# Interface mutations in a nanobody against a RimI-like acetylase

## The starting interface

The starting design was a nanobody (VHH) modelled against a ribosomal protein S18 acetylase RimI-like enzyme from Actinomycetes. Every statement about binding derives from a prediction of the interface, with structures and outcomes computed rather than measured.

Target sequence: MDAHPEIRTARPDDFARIAAVIDDWWGRPMQSAVPRLFLDHFHPTSLAADIADTGNRGDGGGGGDGGDGGDGGGGGGGGDGRDGLAGFLIGFPSPAQPDAAYIHFVGISPDHRRTGLGARFYERFFAIAREAGRSRVRAITSPVNTRSAAFHRAMGFTESGPIADYDGPGADRLLFERTL

Starting nanobody: QVQLVESGGGLVQPGGSLRLSCAASGFSVDDDDIDLLGWFRQAPGQGLEAVAAIVVASGRTYYADSVKGRFTISRDNSKNTLYLQMNSLRAEDTAVYYCAALTLVALDSPDSLVYWGQGTLVTVSS

The predicted pose of the binder on its target:
């Protein structure tokens, strides 16, 4: 097993880091998809991963672990100018659907190696959902995102839809559900 | 460059077994740059169905309900090969089987990566 970015619980101040990258990672305006309230209220069940300092292994200096203070703490990483995130997942136990937890958003840095972080985020969130007593995980995506849909099917989600106009006129959605 | 080449398909009677192989080149089957290695299938006139997958980093496996208990996905790092052992085959397992390597970039983004093999035909008939 190779060394990879460490997944941690999200923090409210992760909002600024997500906002700084989300349009670039999606290649279009997406900041409205993750308003600050998601971090303020759902960070305890959401996840982030910091960029690992791969250049300092075996160096006894300040480059041994962790990030370099993006969350108020000072890991000694000798970064290269990255914004500090390798990825994030925003999710929560649904207040309206007592058997479900919901993944609202997940993004993985395209500029870093895709280190299996997507599947690791999902497995960590399944554990969070189980600990919260939830028996299902749900998510949605646009029907045009066939590669994301293939990923979800391979992770054991059942797909349904597309549901016409789910998020308003022309905003059709595929629905995904996995039993835990 | 990433390539996946399937083999091992053929004609088999119901109740029989086959083992599919997927030789990978351009990456290692234990390469953590890949989220999932998996098998998909497409029956005539149908869309692609996800059959089985391995999470590369953890080794955890997932299966479609229709094959659970009958099919086993595995990999051999020394041969850089993904396998699908198919037991207790049924007529409805008839399909072209595709090997895939998948990397998620974002939940709602077209930029996720999927690399496909060319497919191998499995026919289950009496």
């Amino acid at each position: 097993m190779d060394a990879h970015p460490e997944i941690r619980t999200a923090r409210p101040d992760d909002f600024a880091r997500i906002a700084a990258v989300i349009d670039d990672w999606w290649g279009r305006p997406m900041q409205s998809a993750v308003p600050r309230l998601f971090l303020d209220h759902f960070h305890p069940t959401s996840l982030a991963a910091d960029i690992a300092d791969t250049g300092n292994r075996g160096d006894g200096g300040g480059g041994g672990d962790g990030g370099d203070g993006g969350d108020g703490g000072g890991g000694g990483g000798g970064g290269d100018g990255r914004d500090g995130l390798a990825g994030f997942l925003i999710g929560f136990p649904s207040p309206a659907q007592p058997d479900a937890a919901y993944i609202h958003f997940v993004g993985i840095s395209p500029d870093h190696r895709r280190t299996g972080l997507g599947a690791r985020f999902y497995e960590r969130f399944f554990a969070i959902a189980r600990e919260a007593g939830r028996s299902r995980v749900r998510a949605i995506t646009s029907p045009v995102n066939t590669r994301s849909a293939a990923f979800h099917r391979a992770m054991g989600f059942t797909e349904s839809g597309p549901i016409a106009d789910y998020d308003g006129p022309g905003a059709d959605r595929l629905l995904f559900e996995r039993t835990l | 460059q990433v390539q996946l080449v399937e083999s091992g398909g053929g004609l088999v009677q119901p109740g029989g077994s086959l083992r599919l192989s997927c030789a990978a080149s351009g990456f290692s089957v234990d390469d953590d740059d890949i989220d999932l290695l998996g098998w998909f299938r497409q029956a005539p006139g149908q869309g692609l169905e996800a059959v089985a997958a391995i999470v590369v980093a953890s080794g955890r496996t997932y299966y479609a309900d229709s094959v659970k208990g009958r099919f086993t996905i595995s990999r051999d790092n020394s041969k850089n090969t993904l396998y699908l052992q198919m037991n207790s085959l049924r007529a409805e397992d008839t399909a072209v089987y595709y090997c895939a390597a998948l990397t998620l970039v974002a939940l709602d983004s077209p930029d996720s990566l999927v690399y496909w093999g060319q497919g191998t035909l499995v026919t289950v008939s009496s």

Numbering is sequential along each chain and follows no antibody scheme. In CDR1, Asp35 hydrogen-bonded to the target backbone at Leu117–Ala119, the start of a helix, while Leu36 lay against a second helix carrying Phe151. CDR2 gathered around target Glu123. CDR3 paired its backbone with target Val106 and Ile108, then continued toward Asn145 and Arg147. Each design was made from, and compared with, the current lead, initially this nanobody.

## The nonpolar contacts of CDR1 and CDR3

Leu104→Phe enlarged a CDR3 side chain that rested against target Ser148 and Phe151. The design ranked lower than the starting nanobody. No reliable binding pose emerged, so a poor fit of the rigid ring was only a possibility.

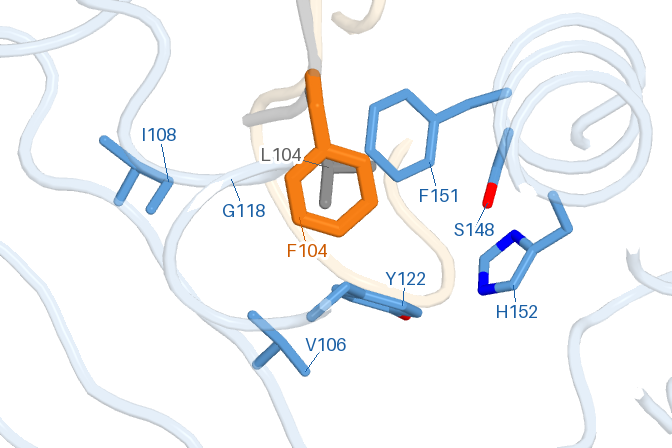
Leu104→Phe near target Val106, Tyr122 and Phe151, with the old side chain in gray, the new one in orange and target residues in blue. Throughout, dashed lines are the polar contacts of just the one model drawn; the description keeps to bonds found in a majority of the models.

Leu36→Asp and Leu102→Ile were made together. Binder Leu36 had touched target Phe151, Ala154 and Met155, and Leu102 had touched target Ala150. The pair underperformed in silico and could not be placed with confidence. Burying a carboxylate on a nonpolar patch was a plausible cost, although neither mutation was tested alone.

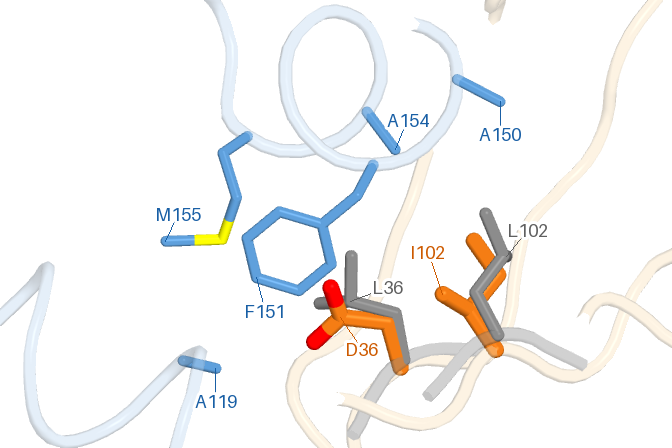
Leu36→Asp and Leu102→Ile, laid onto the earlier pose, beside target Ala150, Phe151, Ala154 and Met155.

Leu107→Gln altered a CDR3 residue that contacted target Val106 and His152 and made backbone hydrogen bonds to Val106, Thr141 and Ser148. The result was a poorer predicted binder. Its pose was uncertain, but a polar amide may have suited this partly nonpolar site less well than leucine.

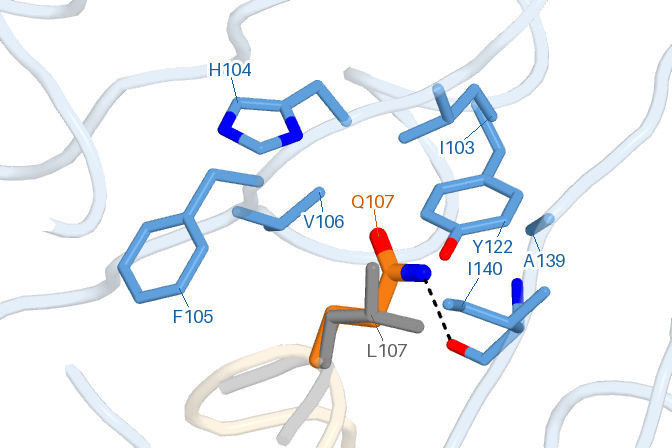
Leu107→Gln among target Ile103, Val106, Tyr122 and Ile140.

## CDR2 and target Glu123

Arg60→Ser shortened a CDR2 residue that lay against target Glu123 and formed a salt bridge with it. This design came out ahead in the prediction and became the current lead. Ser60 hydrogen-bonded to the same glutamate. A small hydroxyl group may have satisfied it without the cost of immobilizing a long, flexible arginine.

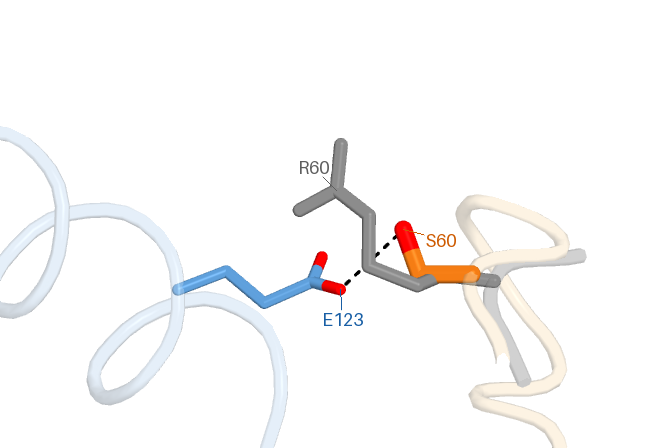
Arg60→Ser beside target Glu123.

## CDR3 along the target strand and helices

Ser112→Asn changed a CDR3 residue that touched target Arg147 and bonded to it through the backbone. The design outperformed the current lead in silico by a wide margin and replaced it. Asn112 kept those contacts and added a hydrogen bond to target Ser148. Nearby, binder Asp108 gained contacts with target Thr141 and Ser142, while backbone bonds from binder Leu107 to target Thr141 and from Asp108 to target Trp26 disappeared. The longer amide probably helped the loop settle into a new arrangement.

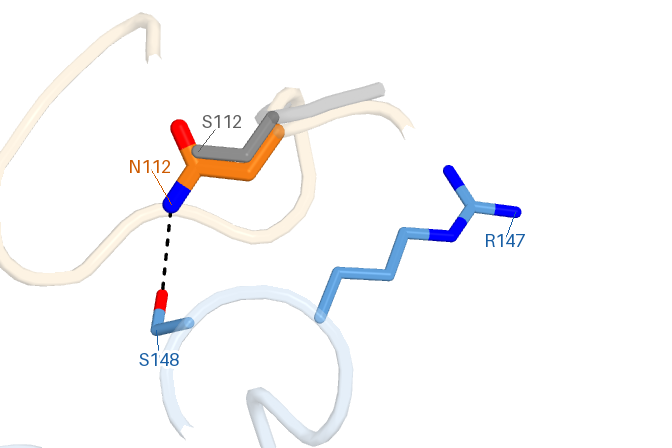
Ser112→Asn with target Arg147 and Ser148.

Val105→Gly removed a binder side chain that leaned on target Arg113, at a position whose backbone paired with target Ile108. The mutation was predicted to be severely damaging, and no dependable pose remained. Glycine can form the same backbone bonds, but it probably failed to hold the extended conformation that β-branched valine favors.

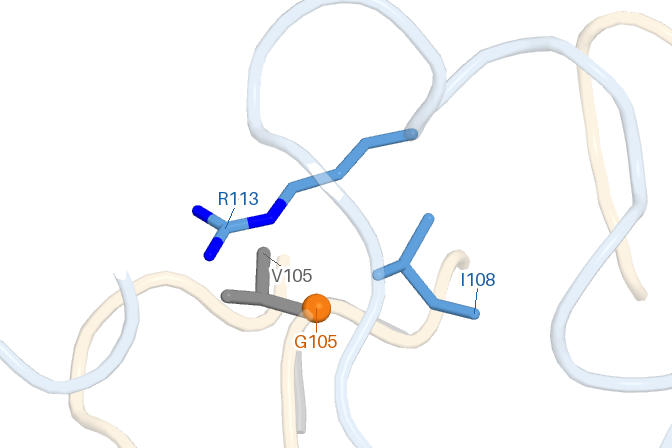
Val105→Gly next to target Ile108 and Arg113.

Leu107→Gln was tried again in the current lead, where the leucine still contacted target Val106 and His152. It ranked lower. Gln107 retained the Val106 contacts and bonded to the backbone of target Ile140, but no longer touched His152. The new hydrogen bond apparently did not repay the loss of nonpolar packing and the removal of water from the amide.

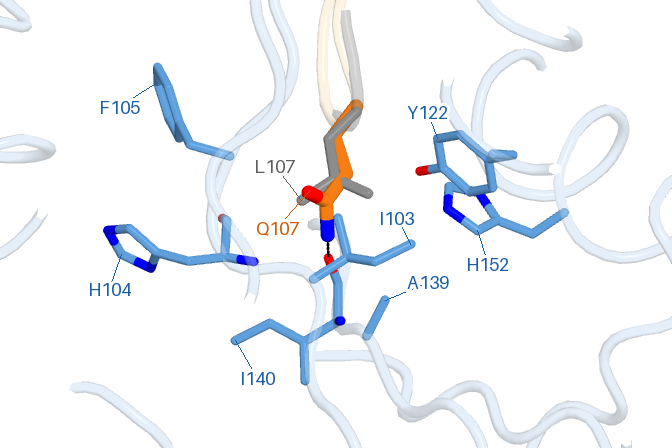
Leu107→Gln near target Tyr122, Ile140 and His152.

Leu104→Phe was also repeated, with the leucine now sitting against target Gly118, Tyr122 and Phe151. The design came out far behind in the prediction. The ring kept these neighbors and also reached target Val106 and Ile108. However, binder Ser109 and Asn112 lost their hydrogen bonds to target Ser148, and binder Asp35 lost contact with Phe151. In this background, the added bulk seemed to disturb the surrounding interface.

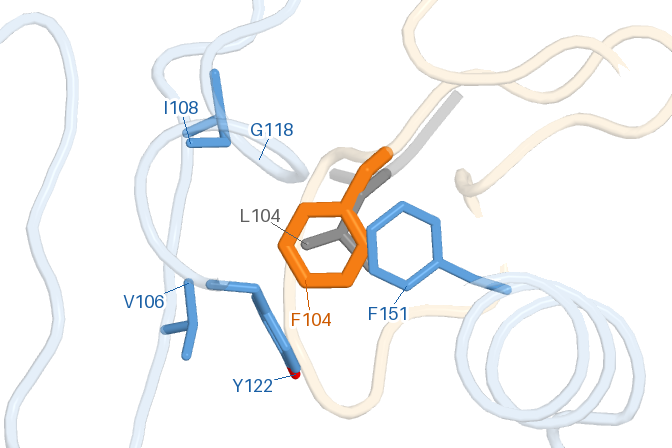
Leu104→Phe among target Val106, Ile108, Gly118, Tyr122 and Phe151.

## The target Arg114 loop and the central CDR3 contacts

Ile34→Tyr replaced a CDR1 residue that only grazed target Gly116. The ranking was essentially unchanged, and the mutation was not kept. Tyr34 lay against target Arg114 and hydrogen-bonded to it, suggesting that an added contact on this loop need not bring a net gain.

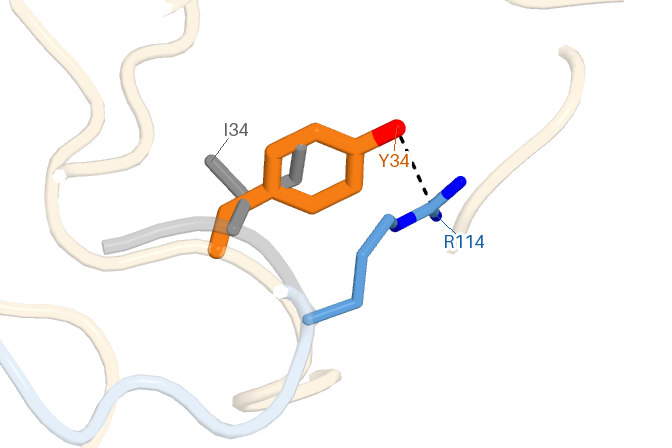
Ile34→Tyr beside target Arg114.

Leu104→Phe and Leu107→Gln were then combined, replacing one leucine that met target Gly118, Tyr122 and Phe151 and another that met Val106 and His152. This was a much poorer predicted binder. Phe104 touched only Val106 and Phe151, while Gln107 hydrogen-bonded to target Trp26, Val106 and Ile140 without the leucine's packing. The loop's bonds to target Ser148 were again lost, along with one from binder Asp108 to target Ser142, which pointed to a wider displacement of CDR3.

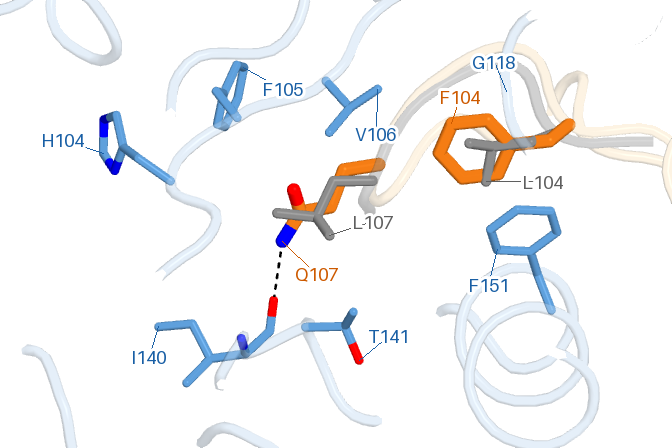
Leu104→Phe and Leu107→Gln with target Val106, Gly118, Ile140 and Phe151.

Leu104→Val was paired with Asp108→Glu. The leucine had occupied the site by target Tyr122 and Phe151, while the aspartate had touched target Thr141 and hydrogen-bonded to Ser142 and Asn145. The design ranked far lower and gave no trustworthy pose. Valine may have underfilled its site, or glutamate may have overreached its partners; the two effects could not be separated.

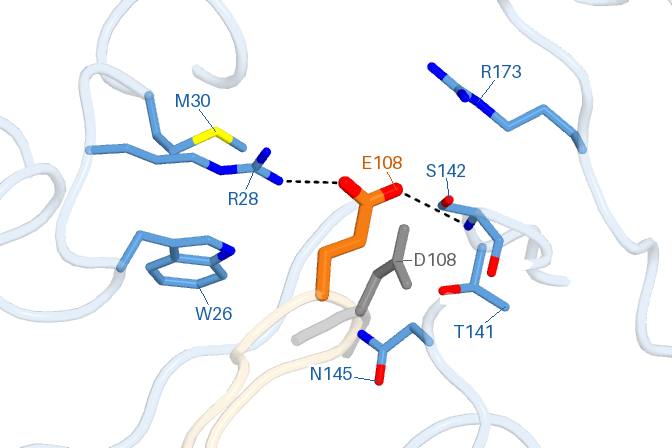
Asp108→Glu near target Trp26, Thr141, Ser142 and Asn145.

Asp33→Ser removed a CDR1 charge that lay against target Arg114. It was predicted to be tolerated, with no clear gain, and the current lead stood. Ser33 touched the same arginine, so the charge appeared to contribute little.

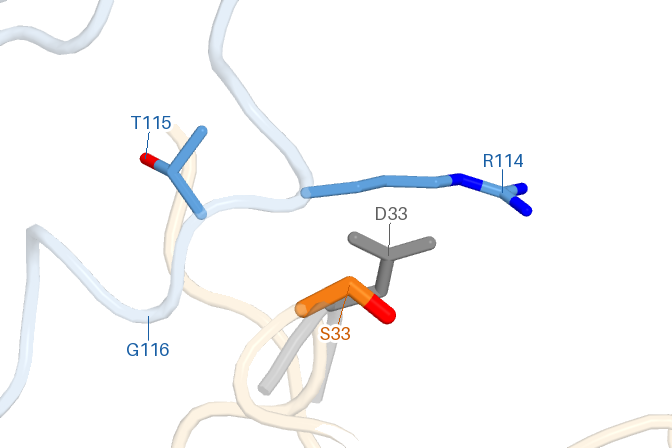
Asp33→Ser beside target Arg114, Thr115 and Gly116.

Thr103→Ile was introduced with Leu104→Phe. The threonine had scarcely reached target Arg113, and the leucine had contacted target Gly118, Tyr122 and Phe151. The combination was predicted to be advantageous, and both mutations were carried forward. Ile103 rested on target Arg114, Phe104 again added Val106 and Ile108 to its neighbors, and this time the loop's bonds to target Ser148 survived. Because Phe104 alone had ranked far lower in the same background, Ile103 made the difference, perhaps by steadying the loop around the ring. Whether it would have helped without Phe104 was not tested.

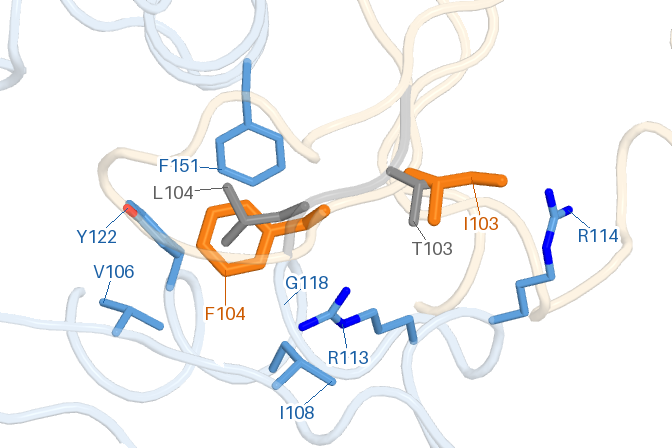
Thr103→Ile and Leu104→Phe with target Val106, Ile108, Arg114, Tyr122 and Phe151.

## Contacts around target Glu123 and the Arg147 helix

Ser60→Arg restored the original CDR2 residue in place of a serine hydrogen-bonded to target Glu123. The reversion underperformed in silico. The salt bridge returned, supporting the inference that it was worth less here than the compact serine contact.

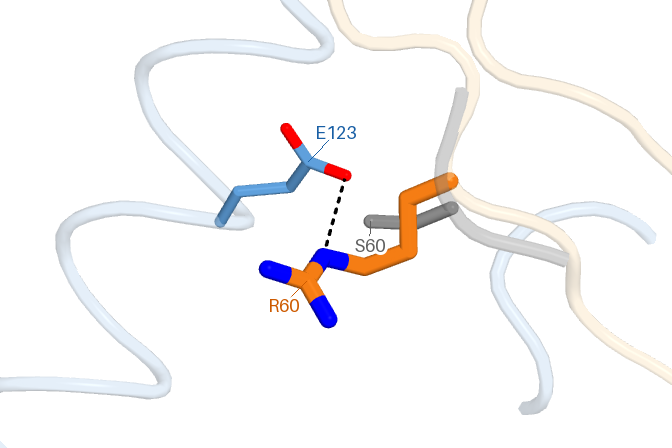
Ser60→Arg beside target Glu123.

Ser58→His and Asp108→Gln changed two polar binder residues, the first bonded to target Glu123 and the second to target Ser142 and Asn145. The design fell far behind in the prediction. His58 kept the bond to Glu123, although binder Val55 lost contact with that residue and target Met155. Gln108 left its former bonding partners for target Trp26, His104 and Phe105. Loss of the aspartate's network was a likely contributor, but the histidine could not be excluded.

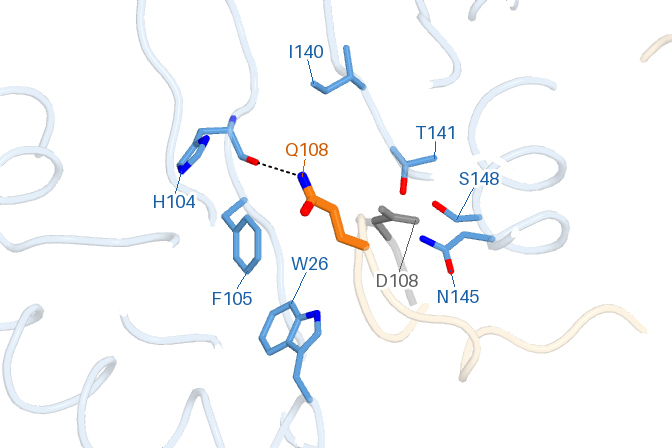
Asp108→Gln among target Trp26, His104, Phe105, Thr141 and Asn145.

Leu36→Asn was combined with Asn112→Arg. The leucine had covered target Phe151, Ala154 and Met155, and the asparagine had engaged target Arg147 and Ser148. Together they were predicted to be highly damaging, and the complex could not be modelled reliably. Either a polar group on the nonpolar patch or a bulky cation beside Arg147 could have been responsible.

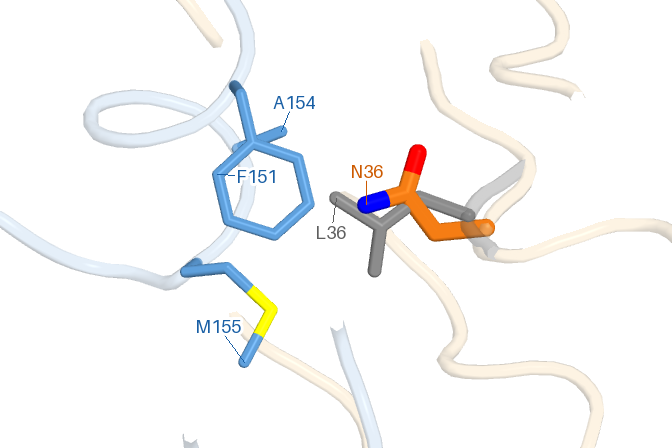
Leu36→Asn, laid onto the earlier pose, against target Phe151, Ala154 and Met155.

Leu113→Pro affected a CDR3 residue in only marginal contact with target Arg114 and Arg147. It ranked much lower. Pro113 still brushed Arg147, but the backbone bonds from binder Pro110 and Asn112 to that arginine, and from Ser109 to target Ser148, were gone. Proline's restricted backbone probably reshaped the preceding segment.

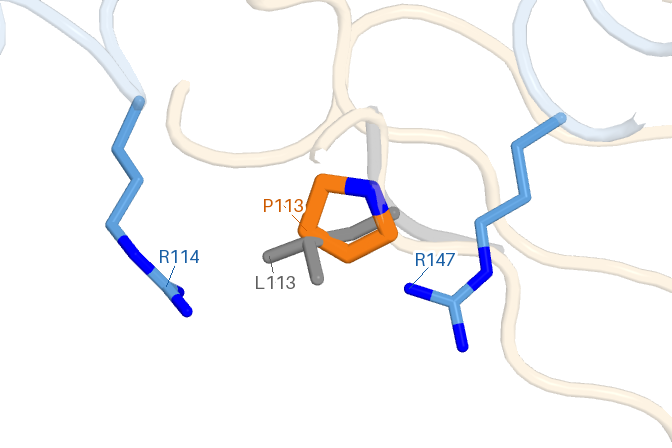
Leu113→Pro near target Arg114 and Arg147.

## CDR1 and target Gly116

Asp32→Glu lengthened a CDR1 residue whose backbone paired with that of target Gly116. The design ranked about level with the current lead and was not adopted. Glu32 made the same bond, which presumably depended little on side-chain length.

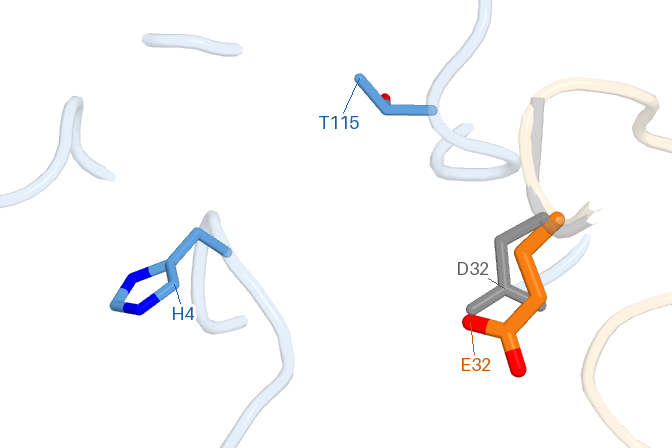
Asp32→Glu near target His4 and Thr115.

## The interface as a whole

The best design carried Arg60→Ser, Thr103→Ile, Leu104→Phe and Ser112→Asn. It was a far better predicted binder than the starting nanobody, although its interface was modelled with only moderate confidence.

Final sequence: QVQLVESGGGLVQPGGSLRLSCAASGFSVDDDDIDLLGWFRQAPGQGLEAVAAIVVASGSTYYADSVKGRFTISRDNSKNTLYLQMNSLRAEDTAVYYCAALIFVALDSPDNLVYWGQGTLVTVSS

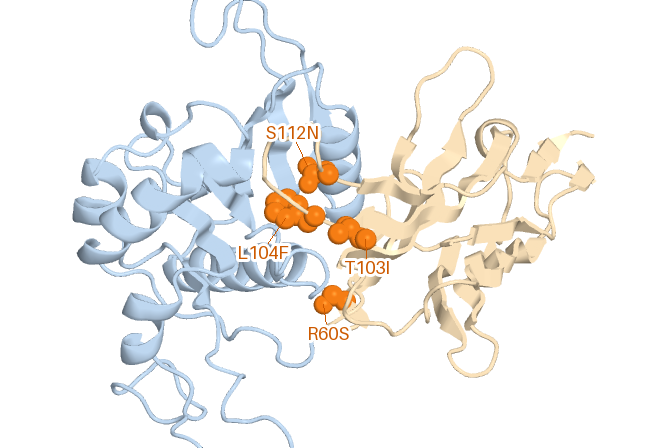
The final complex, with the target in pale blue, the binder in pale orange and side chains that differ from the start as orange spheres.

The predictions favored a CDR3 with a nonpolar stretch followed by a polar one. In the first, Val105 and Leu107 paired with the target strand at Ile108 and Val106, and position 104 filled the site by target Tyr122 and Phe151. Phenylalanine was favored there only alongside Ile103. In the second, Asp108 bonded to target Ser142 and Asn145, while Asn112 and the nearby backbone held target Arg147 and Ser148. Outside CDR3, the preferred designs kept nonpolar Leu36 on target Phe151, Ala154 and Met155, and offered small hydroxyl side chains at positions 58 and 60 to target Glu123. Binder positions 32 to 34 tolerated the mutations tried.

The predictions disfavored glycine at 105, glutamine at 107, proline at 113 and arginine at 60. They also disfavored polar residues at 36 and longer side chains at 108, though these were tested only in paired mutations. Extra local contacts were not favored when they came at the expense of CDR3's hydrogen bonds to the target segment from Ser142 to Ser148.